Substitutions in a minibinder against a bacterial phosphatase

The surface this binder covers is a patchwork of loops and short stretches of helix, mixing charged side chains with nonpolar ones. It belongs to a TIGR01244 family phosphatase from Acetobacteraceae, possibly one domain of a longer protein. All structures and outcomes here are computed from models of the interface, and none is measured.

Target sequence: MQPKHLSHKLSVSTQLTHEDFSELAKGGVRTVINNRPDGEDAGQMTAAAAAALARQHGMDYHHIPLTMKDISPEAIERFAAVLEKAEGRVHAHCRSGTRSALLWALSEVKAGRMSVDEACAAVAKHGFDVPPAVVHHHSQRHSQGAKR

Starting binder, 94 residues: SEEELRKFFKAFLKKKWRALKKRKGFNPSDYLFREIRRWVKRVYKKVANASAPQILDDIDAFEYLFYVFGGDAADDDDDFDFDDDDFDFDFDDD

The predicted pose of the binder on its target:
Amino acid sequence: MQPKHLSHKLSVSTQLTHEDFSELAKGGVRTVINNRPDGEDAGQMTAAAAAALARQHGMDYHHIPLTMKDISPEAIERFAAVLEKAEGRVHAHCRSGTRSALLWALSEVKAGRMSVDEACAAVAKHGFDVPPAVVHHHSQRHSQGAKR
Amino acid sequence: SEEELRKFFKAFLKKKWRALKKRKGFNPSDYLFREIRRWVKRVYKKVANASAPQILDDIDAFEYLFYVFGGDAADDDDDFDFDDDDFDFDFDDD
């Protein structure tokens, strides 16, 4: 696979193969985030198998599944937290990389580092067409406000 | 095949965009409509070179946009007609 470097810390890609874990570790990646639910395609490597493989290569592994039909605040928060806390480089993936790019865009906007337009333009440079309406929708919710 | 998926995706985008424009509460001057139109235009322009993984994720993204922002009141989109002059991807966004 071809990693797309969204920042100095984060790269994203399509689904990882077995051989990709060795290459990521050799390239200095210390943390893998899998944004893909198990079972999207026949023969897809499960998160459990990928976690074991990442561990064999000395990398931390986080399964933070996201579908475009259920963009949960918890997934957004977990992705941002793992990315912020990780030491070394992080690599995230889903089926095409688009969901991982969306989560990164949201993390940048929520942290105040980018506007929605800036974040969407940043991922577009790498061929990821995240919908700005989705980024706006999830960036404008009250993360500190509990509905009463 | 990828070729068949690309053909399906083009038809899918045209159908869903037309259905969105017919939805109750559709407002072409709304910021949200302009953002959705811009995204659909960009994705449609790239379909000829899109991979199957990209197309599948983009289908899901558009369905989410339609679900969240398109409402559910008008189901008149069974009348599938791709004669949509507003779906021109050759305008001034270069």

The binder's second helix lies across target Asp117 and Asp129 to Ala133. Its third helix runs from target Arg95, Ser96 and Arg99 past Met68 to His137 and His138. Every substitution is in the binder, and each candidate is compared with its parent, the best design so far.

Q: Would the binder be predicted to bind better or worse after p.Pro53Ile, in the third helix?

A: Worse. Pro53 rests against target Arg95 and Ser96, and with isoleucine the complex can no longer be modelled reliably. Proline is compact and restrains the backbone, so its shape may suit this spot against the target's loop. The starting design remains the parent.

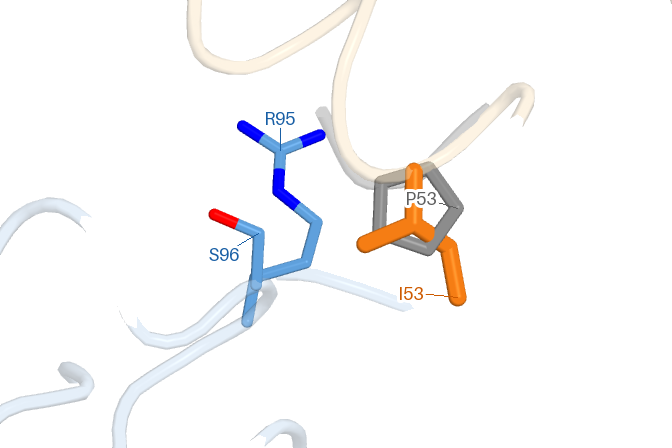
The p.Pro53Ile substitution beside target Arg95 and Ser96, with the old side chain gray, the new one orange and target residues blue. These views use one predicted model apiece and draw its polar contacts as dashes; the discussion ignores those that don't recur across predictions.

Q: How is predicted binding affected by p.Asp60Leu, further along that helix?

A: Negatively, and by a lot. Asp60 lies against target Met68, which might seem a good partner for leucine, yet the candidate has no dependable docking arrangement. The site may need a small polar side chain, though the original contact does not explain so large a loss. Asp60 stays.

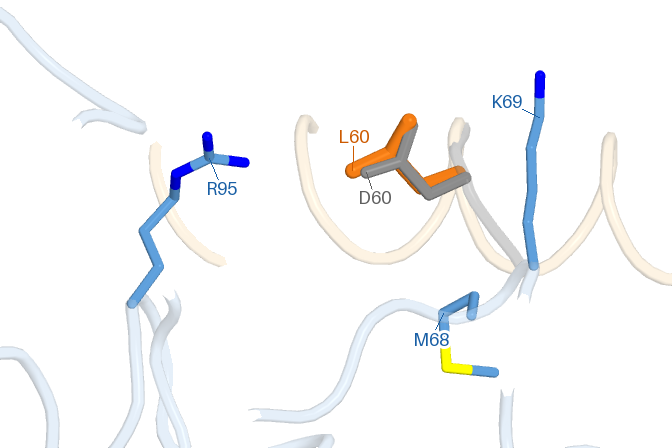
The p.Asp60Leu substitution with target Met68, Lys69 and Arg95.

Q: Is the p.Tyr64Ile variant expected to bind the target worse?

A: Yes, worse. Binder Tyr64 sits against target Met68, Ile71 and Val134 while hydrogen bonding to His138. The variant's placement is uncertain, but isoleucine has neither a broad ring nor a hydroxyl and probably cannot do both jobs. The parent keeps its tyrosine.

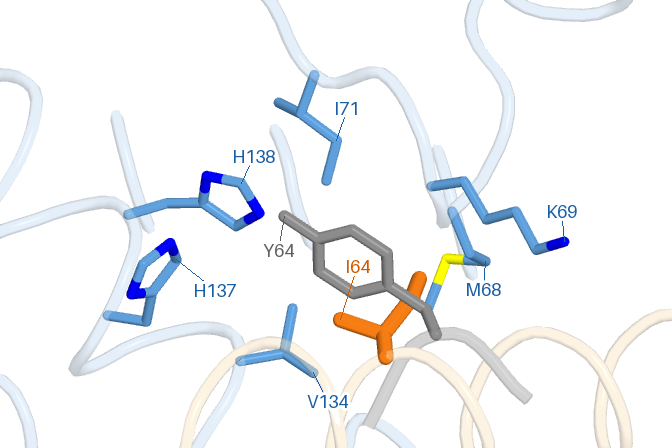
The p.Tyr64Ile substitution among target Met68, Ile71, Val134 and His138.

Q: Tell me whether the p.Leu56Phe variant gains or loses predicted affinity.

A: It loses predicted affinity. Leu56, in the third helix, leans on target Arg95, and with phenylalanine the model finds no convincing fit. Aromatic rings can stack on arginine, but this one may be too large or rigid for the space. Leucine is retained.

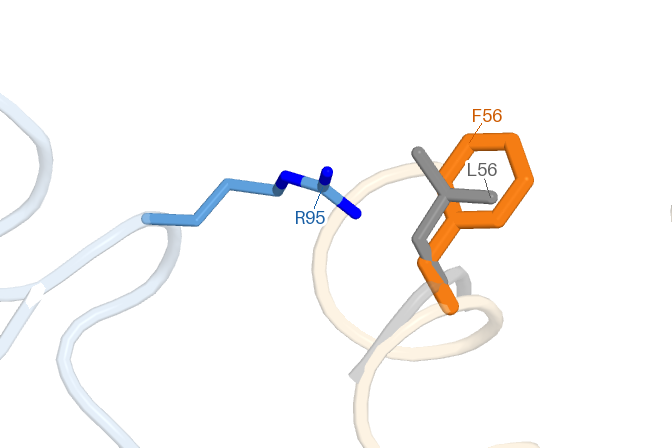
The p.Leu56Phe substitution next to target Arg95.

Q: Would p.Asp57Glu make modelled binding better or worse?

A: Much worse. Binder Asp57 forms salt bridges with target Arg95 and Arg99, and hydrogen bonds to both the side chain and backbone of Ser96. With glutamate, no trustworthy complex emerges. The charge is the same, so the likely cause is the extra carbon, which would push the carboxylate out of register with its partners. Asp57 stays.

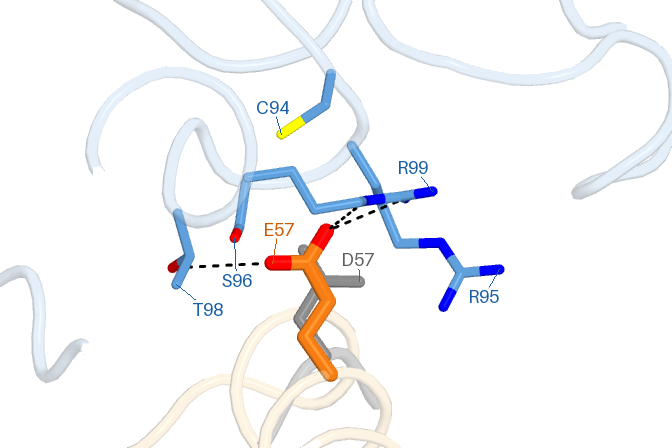
The p.Asp57Glu substitution with target Arg95, Ser96 and Arg99.

Q: How is predicted binding affected by p.Arg42Leu together with p.Tyr64Ile?

A: Negatively. Arg42, in the second helix, makes a salt bridge with target Asp129 that leucine cannot make, and the ring and hydroxyl of Tyr64 go too. The binder's position becomes unclear. Since p.Tyr64Ile is already unfavorable alone, this says little about position 42. Neither substitution is kept.

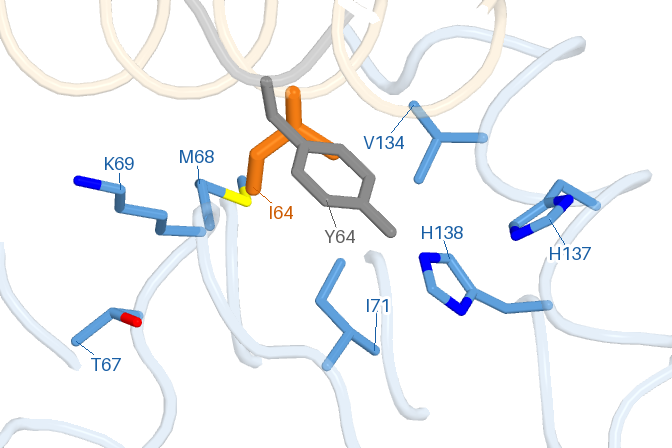
The p.Tyr64Ile substitution in this candidate, with target Met68, Ile71, Val134 and His138.

Q: Is the p.Pro53Trp variant expected to bind the target worse?

A: Yes, far worse. The largest side chain replaces the small ring that meets target Arg95 and Ser96, and again the binder cannot be placed with confidence. Tryptophan costs more than isoleucine does, which suggests limited room here, perhaps along with a need for proline's backbone shape. The parent is unchanged.

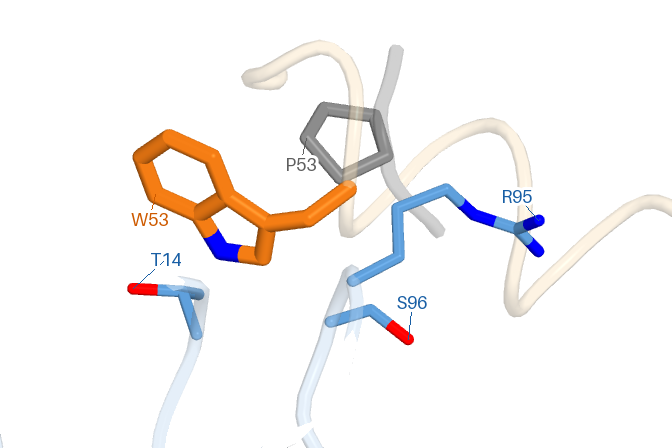
The p.Pro53Trp substitution near target Thr14, Arg95 and Ser96.

Q: Does the p.Glu63Ala variant gain or lose affinity in the prediction?

A: Neither; predicted affinity is about the same. At this position in the third helix, neither glutamate nor alanine holds a lasting contact with the target, which probably explains why the charge is dispensable. With nothing gained, the parent keeps Glu63.

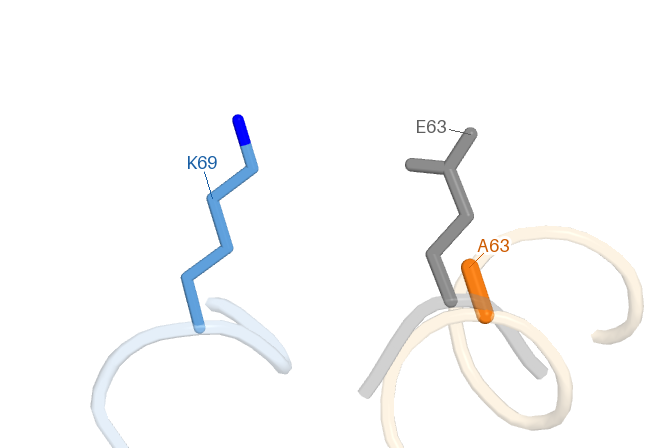
The p.Glu63Ala substitution near target Lys69.

Q: Would the binder be predicted to bind better or worse after p.Arg42Lys?

A: Neither, it should be similar. Arginine's salt bridge to target Asp129 gives way to a simple contact between lysine and the same residue. A positive charge near the aspartate may be enough, or this bridge may contribute little. Arg42 is retained.

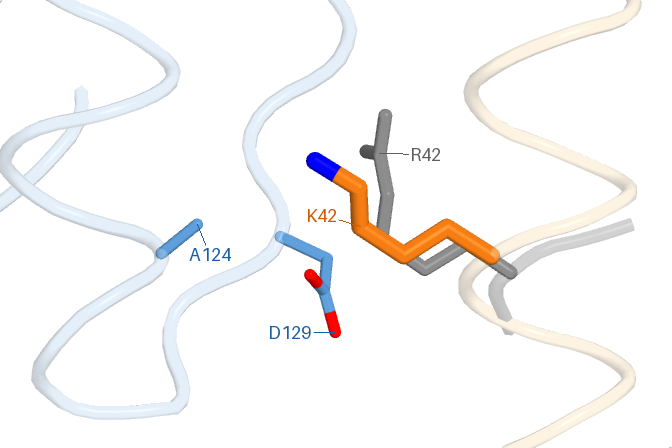
The p.Arg42Lys substitution with target Ala124 and Asp129.

Q: What does p.Leu56Gln do to modelled binding?

A: It weakens it. Leucine's contact with target Arg95 is traded for a polar amide, and the resulting arrangement is too uncertain to read. With both phenylalanine and glutamine faring poorly, a medium-sized aliphatic side chain seems to suit the position. Leu56 stays.

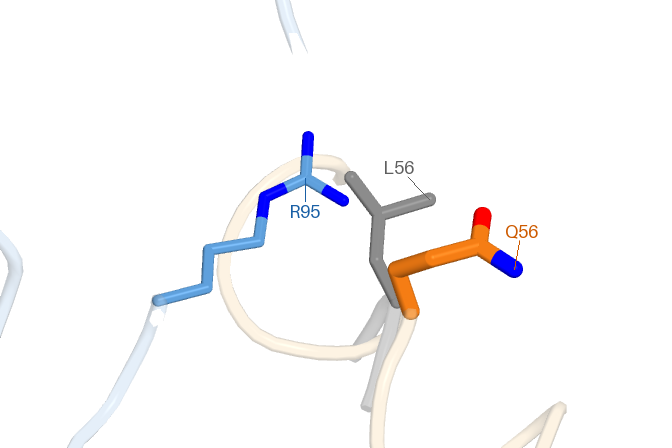
The p.Leu56Gln substitution next to target Arg95.

Q: Is the p.Val68Ile variant expected to bind the target worse?

A: No, better. Binder Val68, near the end of the third helix, touches target His137, and isoleucine keeps that contact. Its extra carbon may fill the space against the histidine ring more fully. Elsewhere, binder Lys46 gains a hydrogen bond to the backbone of target Gly127. This candidate becomes the parent.

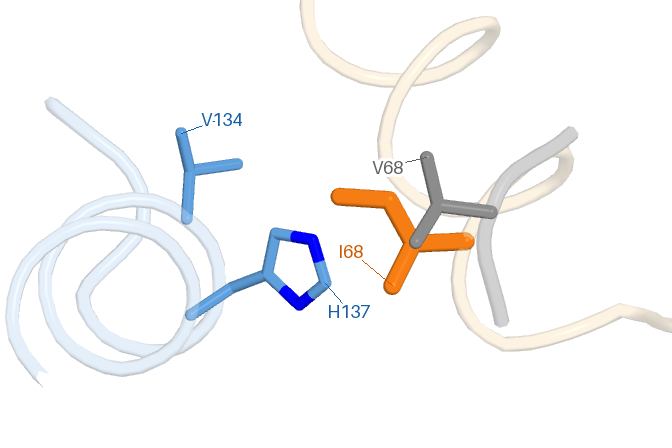
The p.Val68Ile substitution with target Val134 and His137.

Q: Tell me whether adding p.Arg6Gln gains or loses predicted affinity.

A: Neither; it is essentially unchanged. Position 6 is in the binder's first helix, where neither arginine nor glutamine engages the target consistently, so a neutral result is unsurprising. The parent still carries only p.Val68Ile.

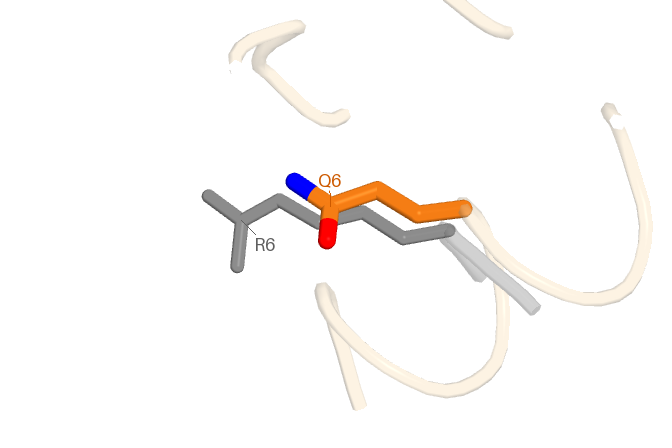
The p.Arg6Gln substitution, with no target residue close enough to be drawn.

Q: Would predicted binding be better or worse after p.Val43Leu in the second helix plus p.Asp58Gln in the third?

A: Better. Leu43 lies against target Asp129, as valine does. Asp58 has no regular partner, whereas Gln58 hydrogen bonds to the backbone of Asp129. Glutamine reaches further, can donate a hydrogen bond and removes a negative charge near an acidic residue, all plausible benefits, but neither substitution is tested alone.

The surroundings shift too. Binder Tyr31 gains a hydrogen bond to the target's Asp117 backbone, Trp39 meets target Val130, and Asp57 meets target Met68. Binder Leu32 leaves target Ala133, while Lys46 and Asp57 lose their bonds to the backbones of target Gly127 and Ser96, respectively. Both substitutions join p.Val68Ile in the new parent.

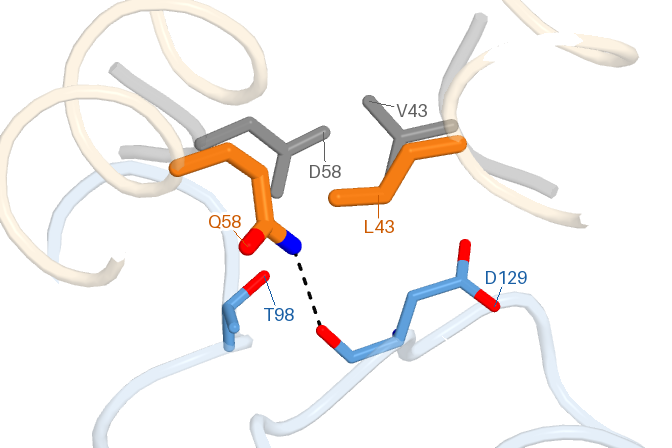
The p.Asp58Gln and p.Val43Leu substitutions with target Thr98 and Asp129.

Q: How is predicted binding affected by p.Pro53Leu together with p.Phe69Leu?

A: Very negatively. Leu53 still touches target Arg95, as proline does. In the loop after the third helix, however, Phe69 rests on target Ala133, and leucine fails to hold that contact. Binder Leu32 returns to Ala133, and Asp57 loses target Met68. The missing ring could be responsible, but so could the missing proline, given the earlier results at position 53. Both substitutions are dropped.

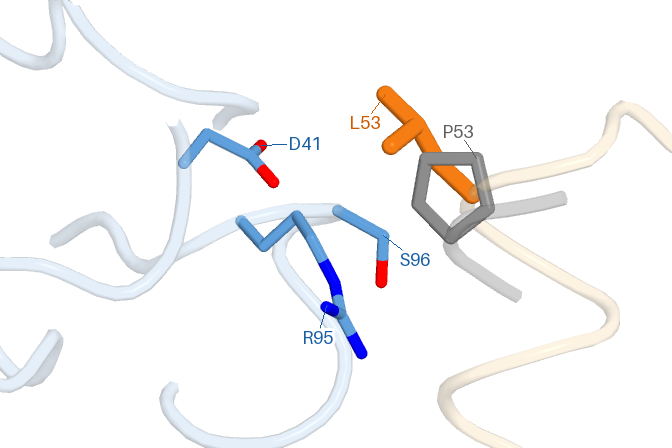
The p.Pro53Leu substitution near target Asp41, Arg95 and Ser96.

Q: Is the p.Leu65Ile variant expected to bind the target worse?

A: No, better. In the current parent, Leu65 of the third helix sits against target Ala133, and isoleucine does the same. The contacts therefore do not explain the gain, though branching nearer the backbone may fit this nonpolar patch more snugly. The substitution is carried into the new parent.

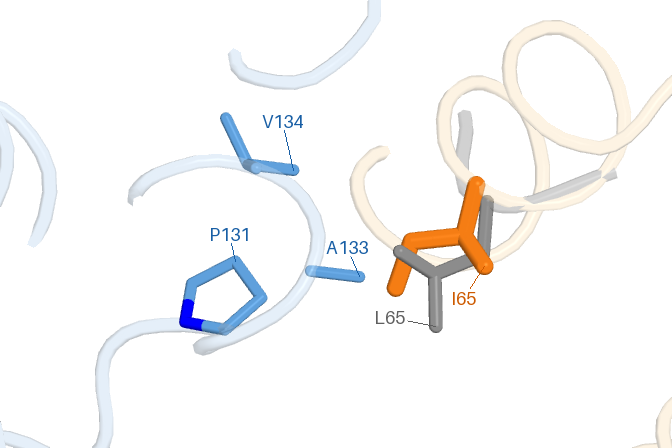
The p.Leu65Ile substitution with target Pro131, Ala133 and Val134.

Q: Does the p.Tyr31Ile variant gain or lose predicted affinity for the target?

A: It loses a great deal in the prediction. Tyr31, in the second helix, lies against target Asp117 and hydrogen bonds to both its side chain and its backbone. Isoleucine, shorter and without a hydroxyl, makes no stable contact, which probably accounts for the loss. Binder Ala61 also leaves target Pro131, while Leu32 picks up target Ala133. Tyr31 stays.

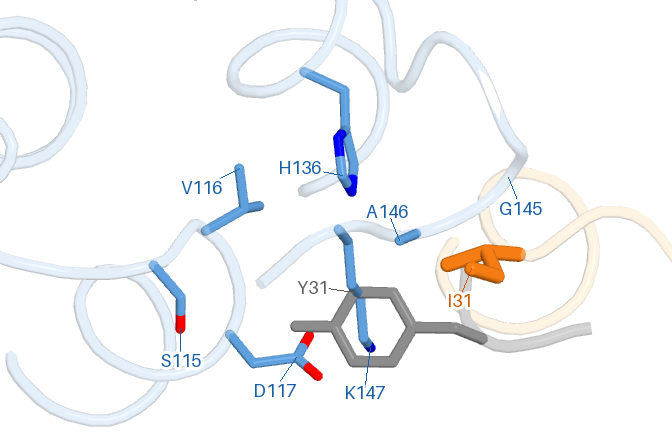
The p.Tyr31Ile substitution near target Val116, Asp117 and His136.

Q: Would modelled binding be better or worse after p.Phe69Tyr?

A: Far worse. Either ring rests on target Ala133, and the only chemical difference is a hydroxyl. Binder Leu56 gains a contact with target Arg95, but Tyr31 loses its bond to the target's Asp117 backbone and Asp57 loses target Met68. The hydroxyl may be poorly accommodated and nudge the whole binder, although the local contact alone does not explain the drop. Phe69 is retained.

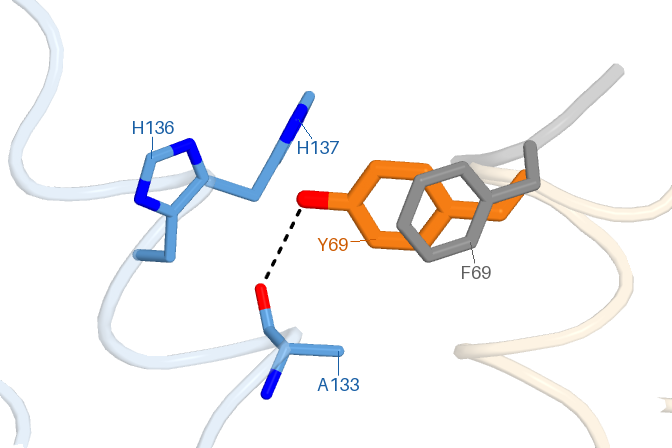
The p.Phe69Tyr substitution with target Ala133, His136 and His137.

The best design overall carries p.Val43Leu, p.Asp58Gln, p.Leu65Ile and p.Val68Ile. Its interface is modelled with confidence, and it is predicted to bind far better than the starting design.

Final binder: SEEELRKFFKAFLKKKWRALKKRKGFNPSDYLFREIRRWVKRLYKKVANASAPQILDQIDAFEYIFYIFGGDAADDDDDFDFDDDDFDFDFDDD

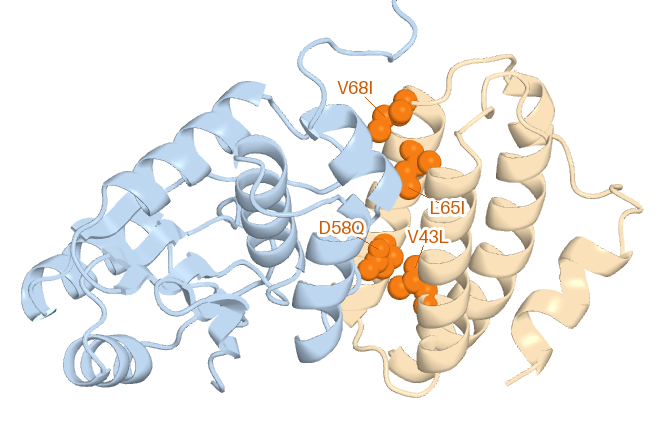
The whole final complex, with the target pale blue, the binder pale orange and side chains that differ from the start shown as orange spheres.

The predictions favor a binder with precisely placed polar groups. They favor aspartate at binder position 57, facing target Ser96 and Arg99, and tyrosines at 31 and 64, reaching target Asp117 and His138. Around target Asp129, the preferred design has Leu43 and Gln58, supported only as a pair, and either arginine or lysine serves at 42. Binder Trp39 and Lys46 also engage Asp129, but their importance is untested.

Along target Ala133, Val134 and His137, the predictions favor closely fitted nonpolar side chains: isoleucine at binder positions 65 and 68, and phenylalanine at 69. Toward target Arg95 and Met68, they favor keeping binder Pro53, Leu56 and Asp60. The changes they disfavor are bulk at 53, a ring or an amide at 56, a longer acid at 57, leucine at 60, isoleucine in place of either tyrosine, and a hydroxyl at 69. Positions 6 and 63 tolerate the substitutions tried, with no predicted gain.